The target was a BolA family transcriptional regulator from Alphaproteobacteria. Its binding site combined a helical face, neighbouring strands and the loops around them, and the binder was a 93-residue miniprotein.

Target sequence: MSVQEQIEAKLRAALSPELLEVENQSHLHAGHAGSPNSGESHFRVTLKVEALNGLSRVERYRKVHAILQAELDGPVHALSLNFVTD

Starting binder sequence: QSNLDYKGSPLLQFLKPFLEREYRKLKAGMHINANSAIAIVEEVIEFIEKDIKTDDDRKGLKIAKKYAKKLKADKKNYKKIFIEFFKDFGVIQ

Backbone model:
């Protein structure tokens, strides 16, 4: 299972989001040699999650970072979160 | 050396353990290029700018912007520059 698929599966299981989009952006941060980083190190995640409504942005980040601790301890260096609200 | 006071800043309090983890990855050889270091520092900039409130938030932002510029200007020495960032941000001594 790819890192992207692991991120998607974990966020769906933990948060039951109304909207979830995970985009691999690792190619935007490739080094001088033109090679991708790990190929799975930079992601943009767009979430709509009713259960997180009312939480501050920092609290929402903490929840997502806790769910994705293994990925953030390993291959993922950057995780850009976009929380969609009504 | 940084004089950031994290106590009154939820933003800096969140960033500290995140940056400590990235420092441990750097020491373990898990960072693979300068562009990853730049991306991490740019994420810090965006995170602070969105909810900036305190003088320590502004100091942290100034530090992050300084190091994003230094990293972009001298990618060959990115490890040394990134270590300096961690020191100035108060993640390490």

All structures and outcomes were computed rather than measured, with effects on binding predicted from modelled interfaces.

At the start, the binder's first helix laid Phe14 and Phe18 against the target's helical face, while Arg21, Glu22 and Lys25 met the target stretch from Leu72 to His77. Its second helix ran from target Ala30 past Ser80 to Arg57. Each trial made two substitutions in the best design so far.

## Trial 1: His31→Gly and Lys50→Gly

With His31→Gly and Lys50→Gly, the binder came out about level with the starting design in the prediction, and neither substitution was kept. Loop residue 31 exchanged packing against target His77 for a backbone hydrogen bond, which needs no side chain. In the second helix, Gly50 scarcely reached target Arg57, and binder Asp51 lost its salt bridge to that arginine, suggesting that the bridge was dispensable.

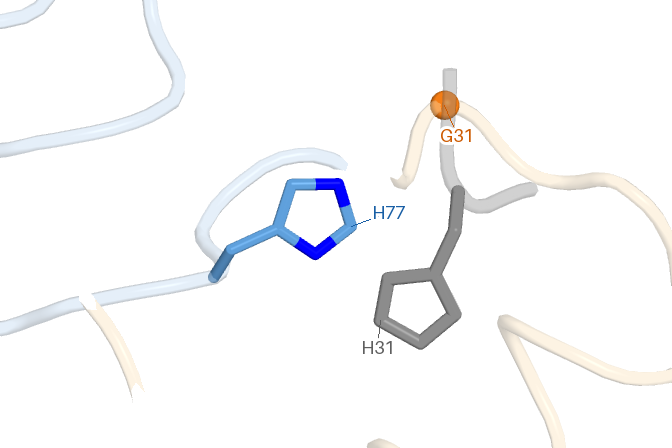
His31→Gly beside target His77, with the old side chain gray, the new residue orange and the target blue. These views use one predicted model apiece and draw its polar contacts as dashes; a bond that most other predictions lack is treated as absent in the text.

## Trial 2: Asn35→Asp and Phe47→Tyr

Asn35→Asp and Phe47→Tyr, both in the second helix, came out behind. Residue 35 moved its hydrogen bond from the backbone of target Ala30 to that of Gly31. Tyr47 left target Arg57, stayed against Tyr61 and hydrogen-bonded to His65 and the Leu79 backbone. Further contacts formed elsewhere, so the interface offered no clear reason for the setback.

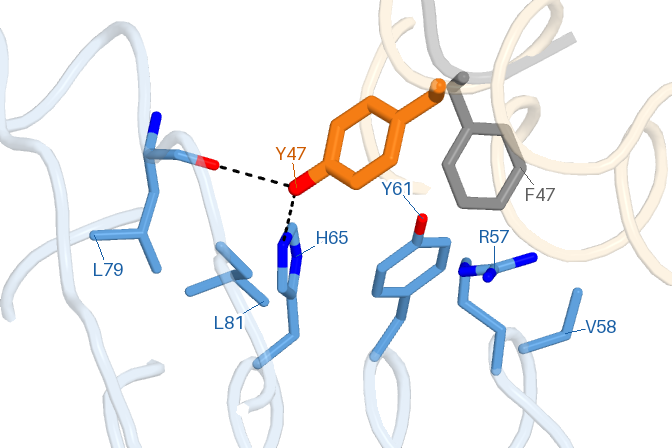
Phe47→Tyr among target Arg57, Val58, Tyr61, His65, Leu79 and Leu81.

## Trial 3: Phe14→Ile and Asn35→Glu

Phe14→Ile with Asn35→Glu fell far behind, and the complex could not be modelled reliably. Phe14 had rested on target Val58, Tyr61, Arg62 and His65, a broad patch that a smaller, branched isoleucine might cover poorly. Asn35 had bonded to the backbone of target Ala30, so either change could have been responsible.

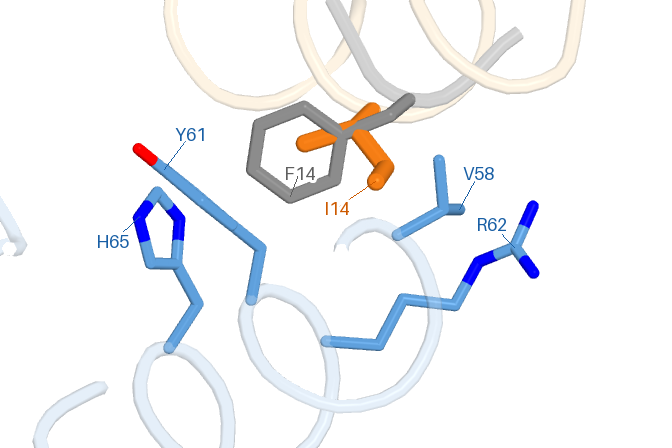
Phe14→Ile facing target Val58, Tyr61, Arg62 and His65.

## Trial 4: Met30→Phe and Lys50→Glu

The variant carrying Met30→Phe and Lys50→Glu finished behind. Loop residue 30 gave up its backbone hydrogen bond to target His77 and lay against Gly74 instead. Glu50 formed a salt bridge with target Arg57, but binder Asp51 lost its own, so the charge pairing was merely relocated.

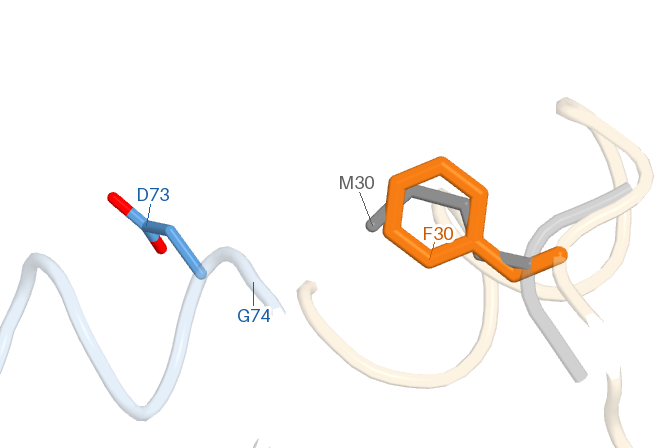
Met30→Phe near target Asp73 and Gly74.

## Trial 5: Lys16→Arg and Arg21→Ser

Lys16→Arg and Arg21→Ser, in the first helix, left the binder far behind, with no dependable placement. Lys16 had made no lasting contact, whereas Arg21 had leaned on target Leu72 and paired with Asp73. Serine has neither the reach nor the charge for that role, making it the likelier cause, though it was not tested alone.

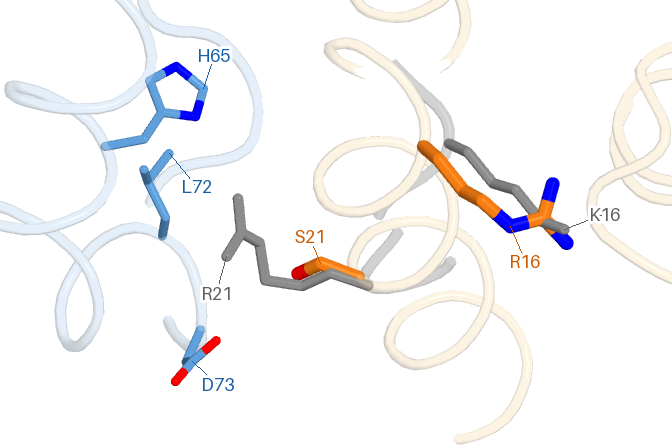
Arg21→Ser and Lys16→Arg, overlaid on the earlier design's pose, with target His65, Leu72 and Asp73.

## Trial 6: Phe47→Trp and Asp51→Trp

Together, Phe47→Trp and Asp51→Trp came out far behind and gave no convincing complex. Phe47 had fitted against target Arg57 and Tyr61, and Asp51, in the following loop, had offset the arginine's charge. Two bulky indole rings may have overcrowded this end of the site.

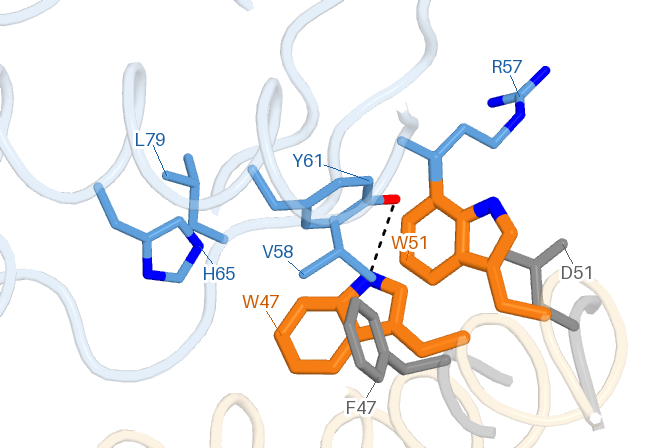
Phe47→Trp and Asp51→Trp with target Arg57, Val58, Tyr61, His65 and Leu79.

## Trial 7: Ile32→Lys and Lys50→Gln

Ile32→Lys with Lys50→Gln trailed the starting design in the prediction. Loop residue 32 only grazed target Asn37 before and after, while Gln50 added a hydrogen bond to target Arg57. The cost may have arisen indirectly, since binder Glu22 lost its hydrogen bond to target His77, and binder Asp51 its salt bridge.

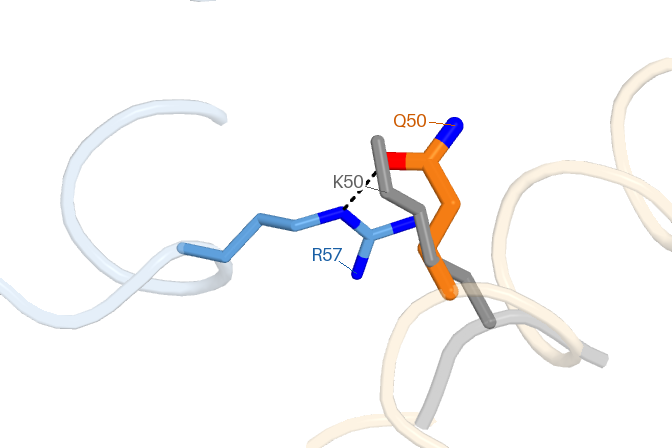
Lys50→Gln beside target Arg57.

## Trial 8: Arg21→Asp and Ile32→Leu

After Arg21→Asp and Ile32→Leu, the binder came out behind and sat differently on the target. Residue 21 left target Leu72 and Asp73 for Tyr61 and Ser80, hydrogen-bonding to Ser80 and the Leu81 backbone. Binder Leu32 found no stable contact. Placing an acid opposite target Asp73 plausibly turned attraction into repulsion and encouraged the shift.

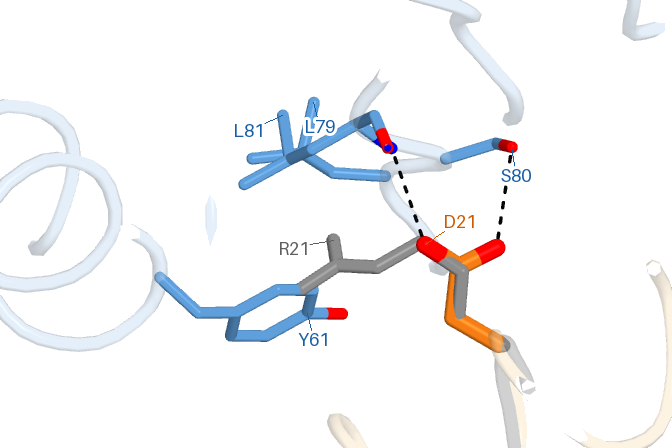
Arg21→Asp with target Tyr61, Leu79, Ser80 and Leu81, the old binder overlaid on the new pose.

## Trial 9: Glu46→Leu and Asp51→Thr

Glu46→Leu and Asp51→Thr put the design far behind, its position on the target uncertain. Glu46, in the second helix, had only brushed target Arg57, while Asp51 had formed a salt bridge with it. Removing both acids may have spoiled the charge match with this basic region.

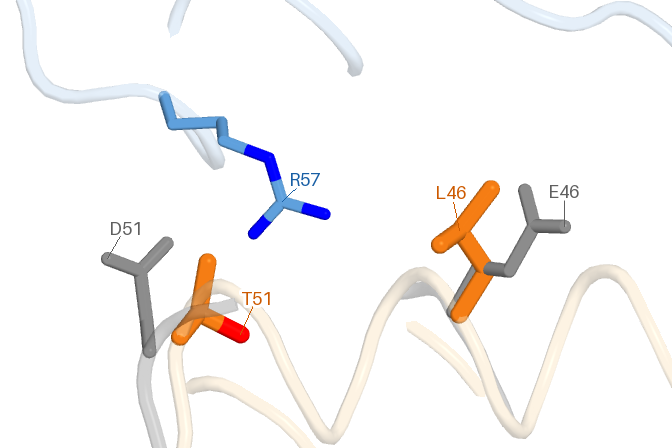
Asp51→Thr and Glu46→Leu near target Arg57, overlaid on the earlier design's pose.

## Trial 10: Pro10→Asn and Phe14→Trp

The first-helix pair Pro10→Asn and Phe14→Trp ended up behind. Residue 10 remained marginal to the interface. Trp14 retained packing against target Tyr61, Arg62 and His65 but lost Val58, while binder Asn33 gained contact with target Gly31. The larger ring may have fitted less well, or removing proline may have loosened the local backbone.

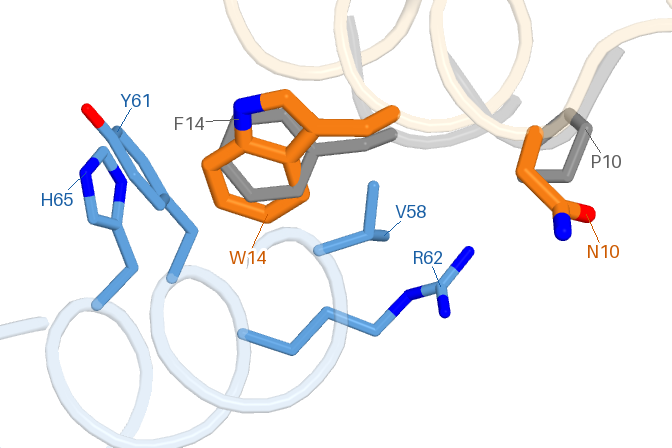
Phe14→Trp and Pro10→Asn opposite target Val58, Tyr61, Arg62 and His65.

## Trial 11: Ser36→Ile and Phe47→Tyr

Combining Ser36→Ile with Phe47→Tyr sent the binder far behind, without a trustworthy bound structure. Ser36, in the second helix, had lain just within reach of target His42 and His77, where a branched hydrophobic side chain might not fit. The tyrosine's share of the loss could not be separated.

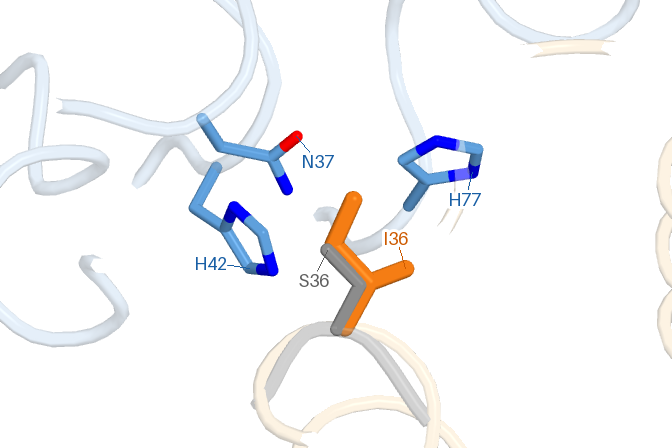
Ser36→Ile overlaid on the earlier design's pose, near target Asn37, His42 and His77.

## Trial 12: Val41→Ala and Glu43→Asn

Val41→Ala and Glu43→Asn, in the second helix, came out ahead, and both were carried forward in the new best design so far. Residue 41 had no persistent target contact in either form. Glu43 had rested on target Ser80, whereas Asn43 packed against Ala78 and hydrogen-bonded to the Leu79 backbone. Binder Glu46 now bonded to target Ser80, and binder Ser36 met target His77. A short, neutral amide probably suited the strand's backbone, although an indirect contribution from Ala41 remained possible.

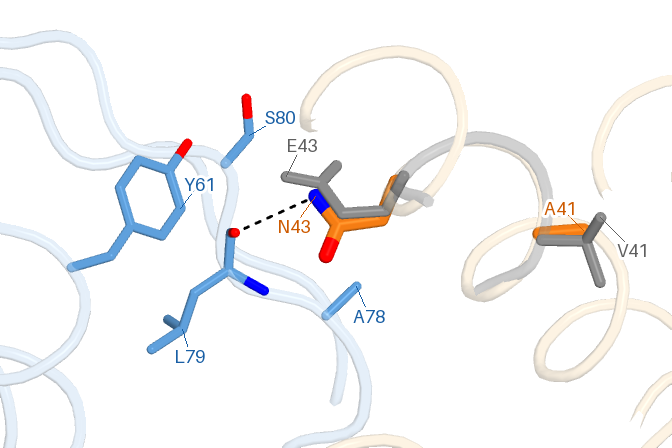
Glu43→Asn and Val41→Ala with target Tyr61, Ala78, Leu79 and Ser80.

## Trial 13: Lys25→His and Glu46→Ser

Lys25→His with Glu46→Ser landed far behind the best design so far and could not be placed with confidence. Lys25 had hydrogen-bonded to the backbone of target Leu72, Gly74 and Val76, an arrangement that a shorter, rigid histidine would struggle to reproduce. Serine also removed the carboxylate that had engaged target Arg44 and Ser80.

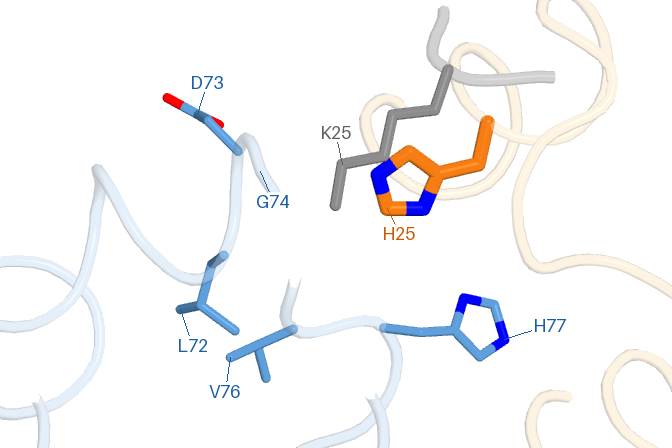
Lys25→His beside target Leu72, Asp73, Gly74, Val76 and His77.

## Trial 14: Asn43→Ile and Glu46→Ser

With Asn43→Ile and Glu46→Ser, the design came out behind. Ile43 still touched target Ala78, but its hydrocarbon side chain could not bond to the Leu79 backbone, and Ser46 lost hold of target Arg44 and Ser80. New contacts from binder Arg21 and Ser36 apparently did not make up for these and other losses.

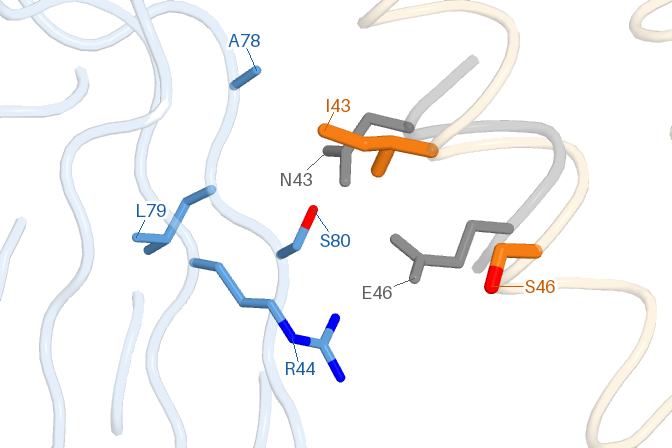
Asn43→Ile and Glu46→Ser facing target Arg44, Ala78, Leu79 and Ser80.

## Trial 15: Met30→Phe and Asn43→Tyr

Met30→Phe and Asn43→Tyr dropped the binder behind in the prediction. Phe30 again settled on target Gly74, and Tyr43 preserved a hydrogen bond to the target's Leu79 backbone. However, binder Phe18 lost its packing against target His65, and binder Glu46 its bond to target Ser80, suggesting that the added bulk disturbed the surrounding fit.

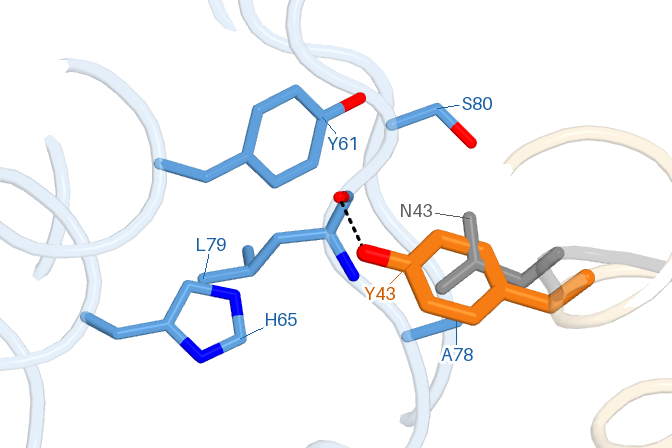
Asn43→Tyr among target Tyr61, His65, Ala78, Leu79 and Ser80.

## Trial 16: His31→Gly and Phe47→Tyr

His31→Gly with Phe47→Tyr came out far ahead, and both were kept. Gly31 maintained the backbone hydrogen bond to target His77. Tyr47 left target Arg57, packed against Tyr61 and Leu81, and bonded to His65 and the Leu79 backbone, consistent with a hydroxyl that can both donate and accept. Binder Pro10, Leu11 and Arg21 gained contacts with target Arg62, Val58 and Asp73, respectively.

Tyrosine offered the more visible explanation, but neither substitution was isolated. Its poorer showings in trials 2 and 11 may have reflected its partners there or the absence of Asn43.

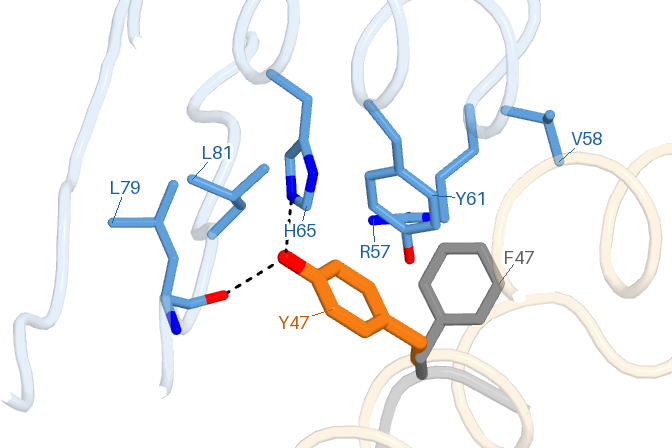
Phe47→Tyr surrounded by target Arg57, Val58, Tyr61, His65, Leu79 and Leu81.

## The resulting design

The best design overall came from trial 16. It carried His31→Gly, Val41→Ala, Glu43→Asn and Phe47→Tyr, and stood far ahead of the start, with a confidently predicted interface.

Final binder sequence: QSNLDYKGSPLLQFLKPFLEREYRKLKAGMGINANSAIAIAENVIEYIEKDIKTDDDRKGLKIAKKYAKKLKADKKNYKKIFIEFFKDFGVIQ

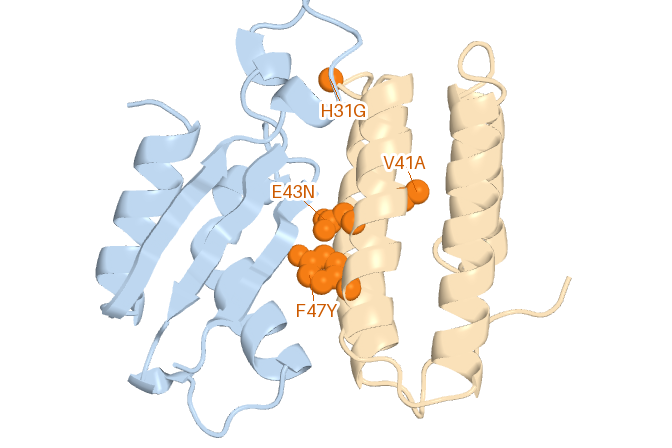
The final complex, with the target pale blue, the binder pale orange and side chains that differ from the start as orange spheres.

On the binder's first helix, the predictions favored phenylalanine at 14 against the target's helical face, arginine at 21 opposite target Asp73, and lysine at 25 reaching the target backbone from Leu72 to Val76. In the binder's loop, glycine sufficed at 31, where the backbone made the bond to target His77.

On the second helix, they favored well-placed polar groups: a short amide at 43 for the backbone of target Leu79, glutamate at 46 for target Arg44 and Ser80, and, alongside Gly31 and Asn43, tyrosine at 47 linking target His65 to the strand.

Although paired substitutions left individual blame uncertain, the predictions argued against acids at binder positions 21 and 35, shorter side chains at 21, 25 and 46, extra bulk at 30, 36 and 43, tryptophan at 14 or 47, and replacing Asp51.